The target is a DUF5405 domain-containing protein.

Target sequence: MKTMKLNIDLGKYVITGTKHDLILSERGIIKEDENAGKETLSRIGYYSKFEHLVKELCNREILLSQAQTLQDIQQHIETLGVSLSMAIDQFVESKS

Starting nanobody, numbered sequentially along the chain: QVQLQESGGGLVQAGGSLRLSCAASGRTFGIAVMAWFRQTPGKEREFVAAIAAYFDVTLYADSVKGRLTISRGNAKNTVSLQMNVLKPDDTAVYYCAADRRYSRYNAAYWGQGTQVTVSS

Modelled complex:
Amino acid sequence: MKTMKLNIDLGKYVITGTKHDLILSERGIIKEDENAGKETLSRIGYYSKFEHLVKELCNREILLSQAQTLQDIQQHIETLGVSLSMAIDQFVESKS
Amino acid sequence: QVQLQESGGGLVQAGGSLRLSCAASGRTFGIAVMAWFRQTPGKEREFVAAIAAYFDVTLYADSVKGRLTISRGNAKNTVSLQMNVLKPDDTAVYYCAADRRYSRYNAAYWGQGTQVTVSS
């Protein structure tokens, strides 16, 4: 049986963990040469608490969203919350 | 406030394929997840698949993983369910669902359902 560490997959982002920290990473696709189409993971940061990671993810997504209104920002954050809930459920199911 | 319209159901032989579609209309701004459920006569409705609105996170029931694929359609607030290698056990009424919140058991909005019948 393979021992699985935390792996919350949001598509654009992956949340993993070490013994001491949570890691937020961004998924990318190689565009050039013989490796074109292969996926990469670029680390965004390390966090001692899940709250700090979620705060950074929210801030990053708000800045990237190009939202024009407060309602757009609210919708973006609510959608992020749902996506996290689904990704956590997916991870929990994979361990059973 | 939200209306869901399913299409694509029908009769198909075992081993065959169908593609279901669902479009949401009305006050759709707050929808964060769309899903498919199915129900056979005499049984409780069961979760099939869900897709989140923004990050394309998908979930599947174990019974359909690898055979059914949920994806976003070409139009806004549209989802599809590609159903491959169909079995008689897949015969059911398939319901599209939408909500602001994720749940494997319920949703705020439901379509009227589309019948899928898989003959042996």

All structures and binding changes here are computed predictions, not measurements.

Problem: Is the effect of the binder mutations Phe29 to Ser and Tyr54 to Arg on predicted affinity positive, negative, or null?

Solution: Positive, and this variant becomes the current lead. In CDR1, position 29 trades packing against target Gln71 and Gln75 for a backbone hydrogen bond to Gln75. In CDR2, Arg54 replaces tyrosine's hydrogen bond to target Glu61 with a salt bridge and adds hydrogen bonds to Thr79 and Ser83. Either mutation could be responsible.

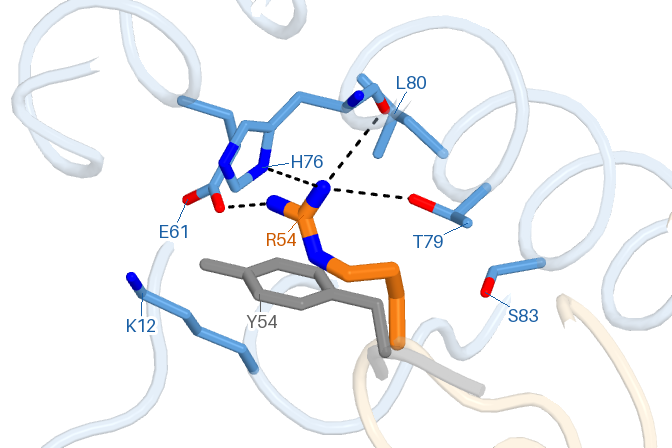
Tyr54 to Arg, with the old side chain gray, the new one orange, and target residues including Glu61, His76 and Thr79 blue. These views use one predicted model apiece and draw its polar contacts as dashes; some don't hold up in repeat predictions, and the text doesn't count them.

Problem: Is the Arg54 to Leu variant predicted to bind better, worse, or the same as the current lead?

Solution: Better, so Leu54 is carried forward. The salt bridge to target Glu61 disappears, but leucine nestles against His76, Thr79 and Leu80 on the target helix. A close hydrophobic fit seems to be worth more here than the charge pair.

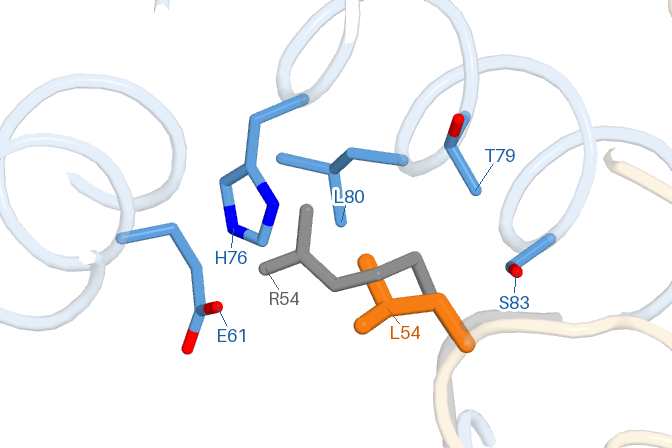
Arg54 to Leu beside target Glu61, His76, Thr79 and Leu80.

Problem: Is the Phe55 to Ser variant a poorer predicted binder than the current lead?

Solution: Yes, far poorer. The CDR2 ring touches target Leu10, Lys12, Tyr13, Glu61 and Leu80, while serine offers only a hydrogen bond to Ser83. It probably leaves a pocket empty where several target segments meet.

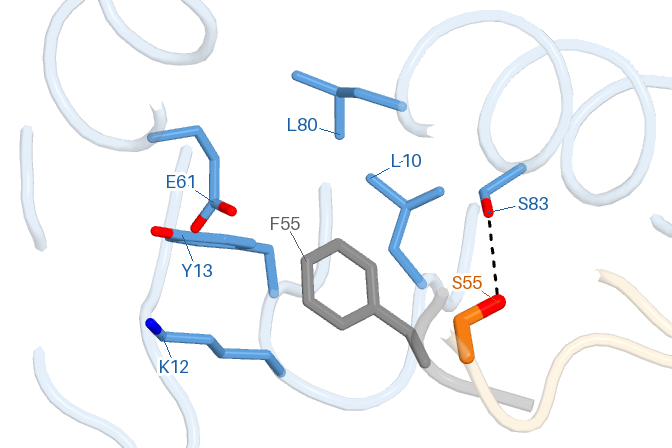
Phe55 to Ser among target Leu10, Tyr13, Leu80 and Ser83.

Problem: Do Ser29 to Phe, Ala53 to Trp, Leu54 to Tyr and Tyr102 to Phe together improve affinity?

Solution: No, predicted affinity drops sharply. Positions 29 and 54 return to their starting residues and recover their old contacts. Trp53 finds no stable partner, and Phe102 in CDR3 lacks the hydroxyl that bonds to target Asp89. No single mutation can be blamed.

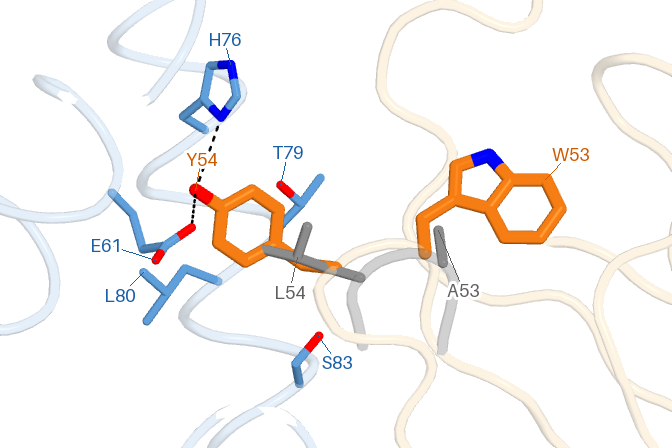
Leu54 to Tyr and Ala53 to Trp near target Glu61, His76 and Thr79.

Problem: Is the effect of Ala52 to Tyr with Val57 to Leu positive, negative, or null?

Solution: Strongly negative for predicted binding, and the variant cannot be reliably placed on the target. In the current lead, Ala52 sits against target Ser83 and Met86, and Val57 against Leu10, Met86 and Ala87. Larger side chains may crowd this close approach.

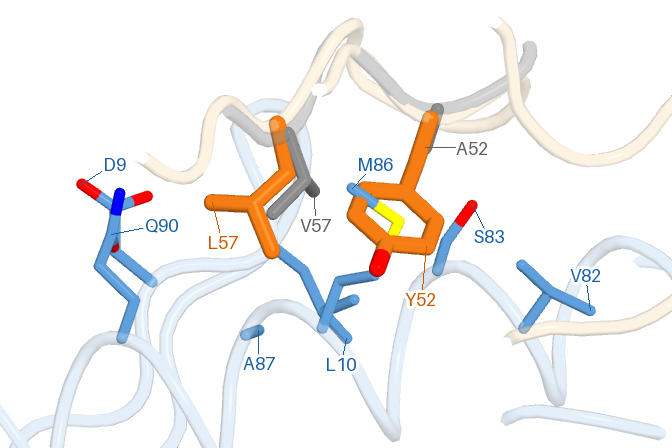
Val57 to Leu and Ala52 to Tyr, laid onto the earlier pose near target Leu10, Ser83 and Met86.

Problem: Does Leu54 to Phe leave predicted binding better, worse, or the same?

Solution: Much worse. Phenylalanine still meets target His76 and Thr79, but loses Leu80 and the backbone hydrogen bond to Ser83. It apparently offers neither leucine's fit nor the polar bonds of tyrosine and arginine.

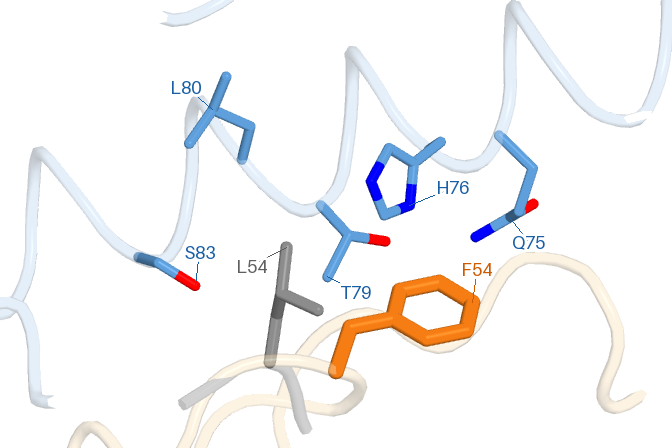
Leu54 to Phe beside target His76, Thr79 and Leu80.

Problem: Does Val57 to Leu alone make a poorer binder?

Solution: Yes, a poorer one in the prediction. Leucine keeps valine's partners and adds target Ser83, but binder Val33 loses target Met86, and binder Thr58 its backbone hydrogen bond to target Gln90. The extra bulk may nudge the loops out of place.

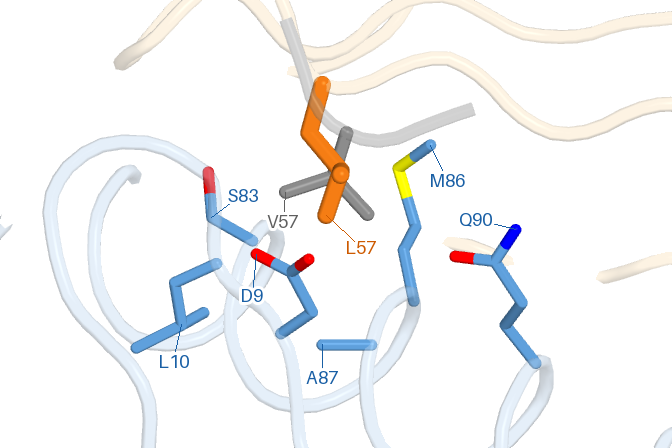
Val57 to Leu near target Leu10, Ser83, Met86 and Ala87.

Problem: Does Thr58 to Pro improve affinity?

Solution: No, predicted affinity is about steady, and the current lead stays. Proline gives up the backbone hydrogen bond to target Gln90 and only grazes that residue, suggesting the bond contributes little.

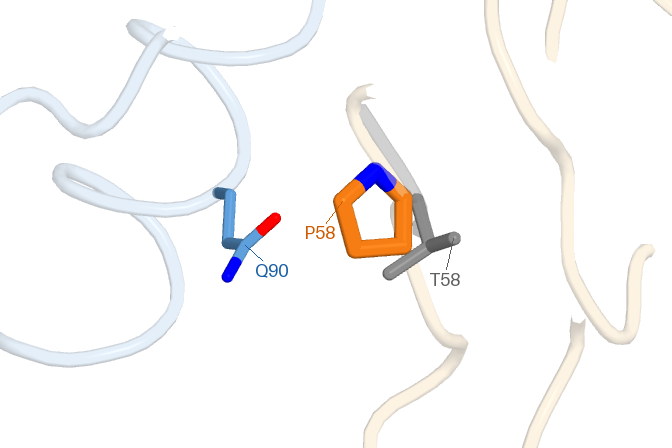
Thr58 to Pro beside target Gln90.

Problem: Is the effect of Phe55 to Leu with Leu59 to Gly on computed affinity positive, negative, or null?

Solution: Negative. Leu55 holds on to target Leu10, Lys12 and Tyr13 but no longer reaches Glu61 or Leu80. Gly59 has no side chain to cover target Met86, Asp89 and Gln90 as leucine does. Both losses of packing could contribute.

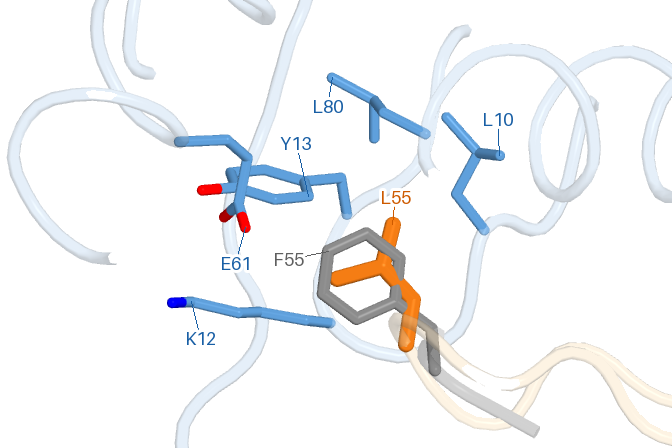
Phe55 to Leu among target Leu10, Lys12, Tyr13, Glu61 and Leu80.

Problem: Is a variant with Ala32 to Phe, Leu54 to Thr, Thr58 to Tyr and Leu59 to Trp better, worse, or the same?

Solution: Far worse in predicted binding, with no trustworthy bound arrangement. Ala32 normally lies against target Thr79 and Val82, and Leu59 farther along that helix. Large rings may not fit there, and Thr54 offers less hydrophobic surface than leucine, but these effects cannot be separated.

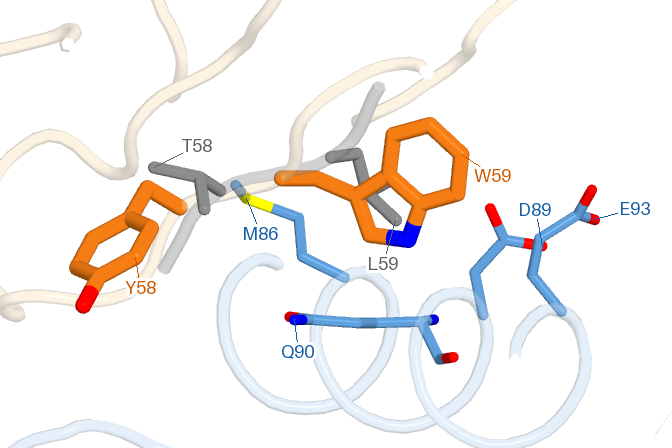
Leu59 to Trp and Thr58 to Tyr with target Met86, Asp89 and Gln90.

Problem: Is the Val57 to Asn variant a poorer binder than the current lead?

Solution: No, it is predicted to be roughly equivalent, and the current lead is unchanged. Asparagine still touches target Leu10 and swaps packing against Met86 and Ala87 for hydrogen bonds to Ser83's side chain and backbone. The polar gains seem to balance the hydrophobic losses.

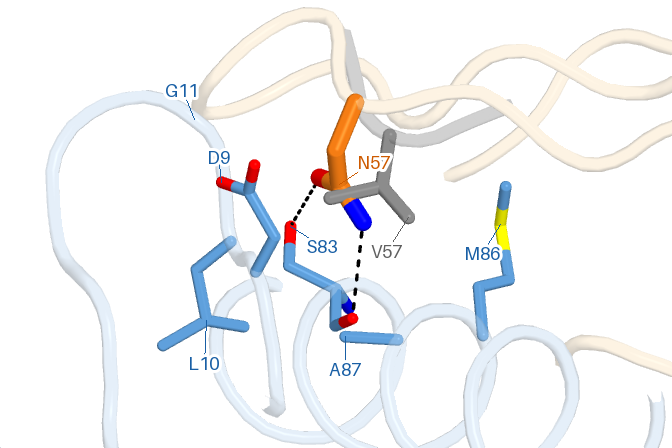
Val57 to Asn near target Leu10, Ser83 and Met86.

Problem: Do Ala32 to Gly, Leu54 to Tyr, Thr58 to Pro and Tyr102 to Phe improve affinity?

Solution: No, modelled affinity drops. Tyr54 gains a hydrogen bond to target Glu61, but Gly32 loses most contact with target Thr79 and Val82, and Phe102 cannot bond to target Asp89. Those losses are plausible causes, though neither is tested alone.

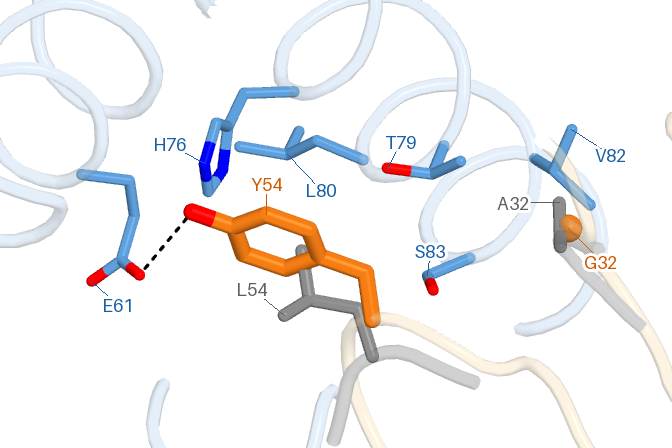
Leu54 to Tyr and Ala32 to Gly near target Glu61, Thr79 and Val82.

Problem: Is the combined effect of Val33 to Trp, Ala53 to Leu, Leu54 to Tyr and Val57 to Asn positive, negative, or null?

Solution: Positive for predicted affinity, and all four enter the current lead. Trp33 spans target Val82 and Met86, where valine reaches only Met86. Tyr54 retains leucine's packing and hydrogen-bonds to target Glu61 and His76. Asn57 bonds to target Ser83, which Leu53 merely brushes. Since Asn57 alone is neutral, the gain probably involves the others.

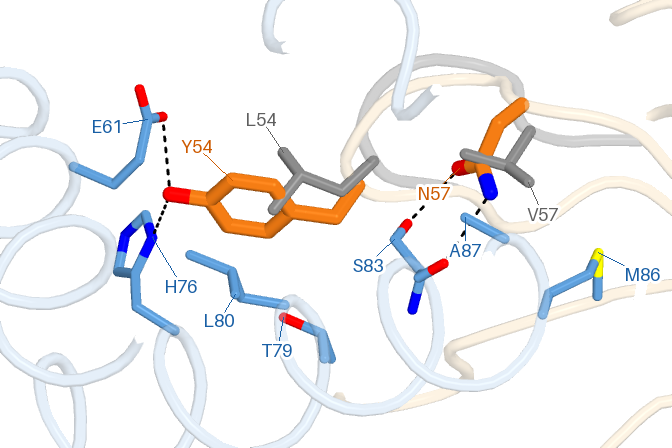
Leu54 to Tyr and Val57 to Asn with target Glu61, His76 and Ser83.

Problem: Is the Phe55 to Ile variant expected to bind better, worse, or the same?

Solution: Far worse. Isoleucine keeps only target Lys12 and Ser83, losing Leu10, Tyr13, Glu61 and Leu80. Being hydrophobic seems insufficient without the ring's reach and flat shape.

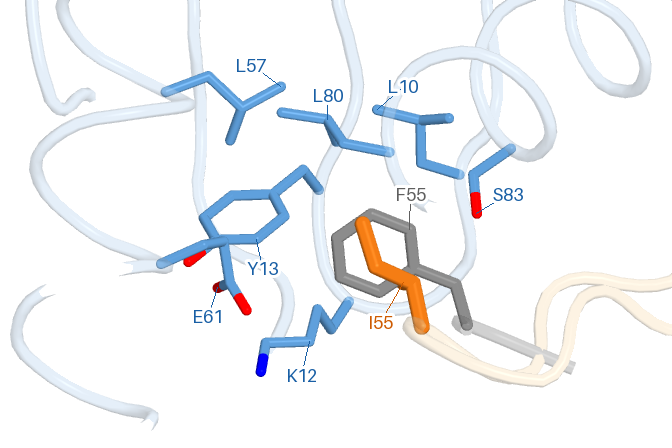
Phe55 to Ile among target Leu10, Lys12, Tyr13 and Leu80.

Problem: Does Tyr54 to Ser with Phe55 to Trp make a poorer predicted binder?

Solution: Yes, much poorer. Ser54 hydrogen-bonds to target Thr79 but gives up tyrosine's packing and its bonds to Glu61 and His76. Trp55 keeps the pocket contacts and adds target Leu57, yet loses the backbone bond to Ser83. The cost may come from shrinking one residue, enlarging the other, or both.

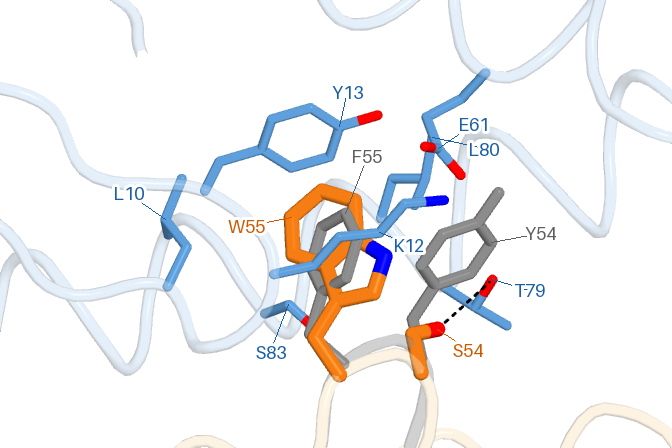
Phe55 to Trp and Tyr54 to Ser near target Tyr13, Glu61 and Thr79.

Problem: Does Arg104 to Ser improve affinity?

Solution: No, computed affinity holds about level, and Arg104 stays. Serine drops this CDR3 residue's salt bridge to target Glu93. Such pairs often add little where water competes for both charges, which may apply here.

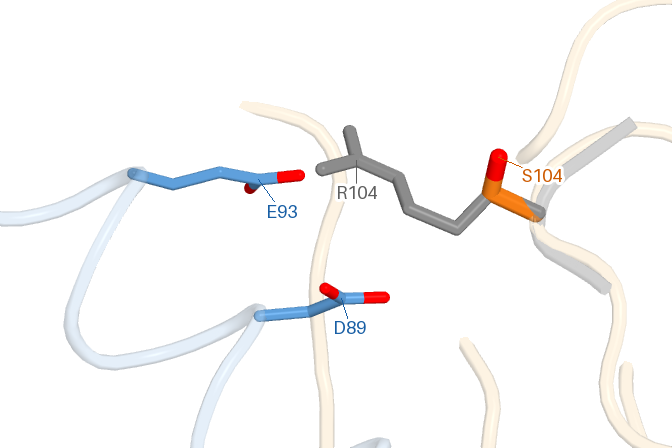
Arg104 to Ser near target Asp89 and Glu93.

Problem: Is the effect of Gly30 to Ser, Ala50 to Trp, Asn57 to Gln and Leu59 to Phe positive, negative, or null?

Solution: Strongly negative for predicted affinity. The longer Gln57 keeps the bond to target Ser83's backbone but not its side chain, and binder Trp33 loses target Val82. Ser30 stays peripheral, while Trp50 and Phe59 both still meet target Met86. Crowding is possible, but the contacts do not clearly explain so large a drop.

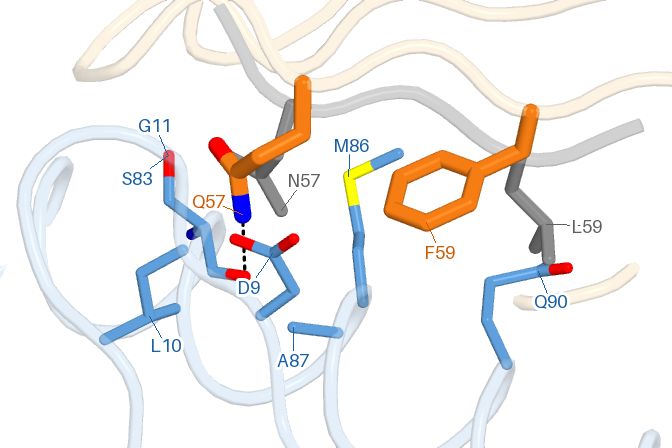
Asn57 to Gln and Leu59 to Phe near target Ser83, Met86 and Gln90.

Problem: Does Ile51 to Phe with Phe55 to Lys leave predicted binding better, worse, or the same?

Solution: Far worse, and no dependable complex emerges. Lysine would put a charge in the pocket the ring fills. Ile51 hardly contacts target Met86, so a phenylalanine there might instead disturb the nanobody's own packing.

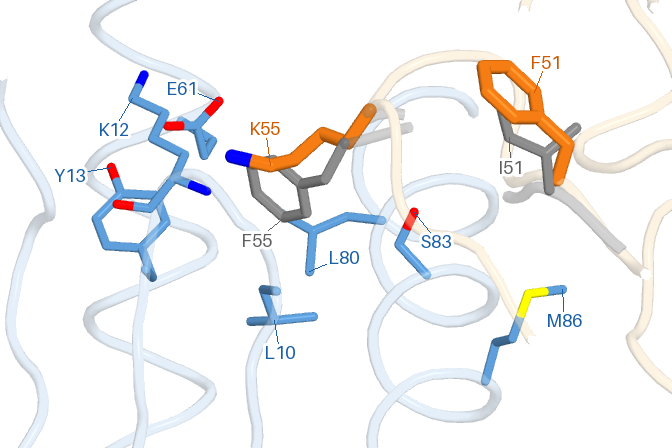
Phe55 to Lys and Ile51 to Phe, laid onto the earlier pose near target Tyr13, Leu80 and Met86.

The best design carries Phe29 to Ser, Val33 to Trp, Ala53 to Leu and Val57 to Asn, with position 54 back at tyrosine. It is predicted to bind far better than the start, through a confidently modelled interface.

Final sequence: QVQLQESGGGLVQAGGSLRLSCAASGRTSGIAWMAWFRQTPGKEREFVAAIALYFDNTLYADSVKGRLTISRGNAKNTVSLQMNVLKPDDTAVYYCAADRRYSRYNAAYWGQGTQVTVSS

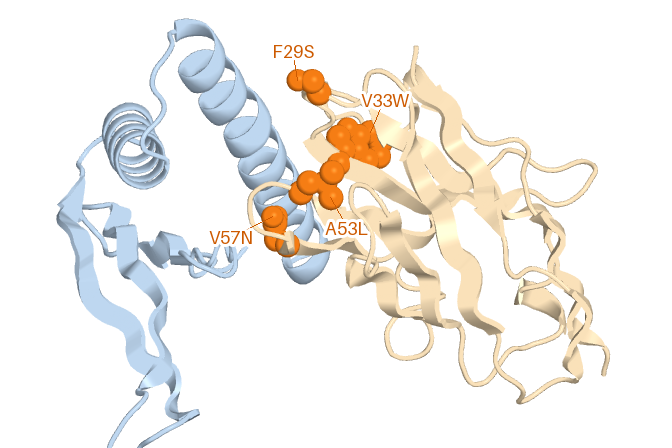
The final complex, with the target pale blue, the binder pale orange, and side chains that differ from the start as orange spheres.

The predictions favor an interface centered on CDR2, with Phe55 filling the pocket lined by target Leu10, Lys12, Tyr13, Glu61 and Leu80. Every variant replacing it fares worse. Binder position 54 suits leucine or, in the final combination, tyrosine, which both packs and hydrogen-bonds. Position 57 suits a compact valine or an asparagine bonding to target Ser83.

Evidence from combined mutations also favors alanines at binder positions 32, 50 and 52, Trp33 and Leu59 around target Met86, Ser29 bonding to target Gln75, and Tyr102 bonding to target Asp89. The bonds from binder Thr58 and Arg104 look dispensable. The predictions argue against phenylalanine at 54, longer side chains at 57, and bulky rings where those alanines lie close to the target helix.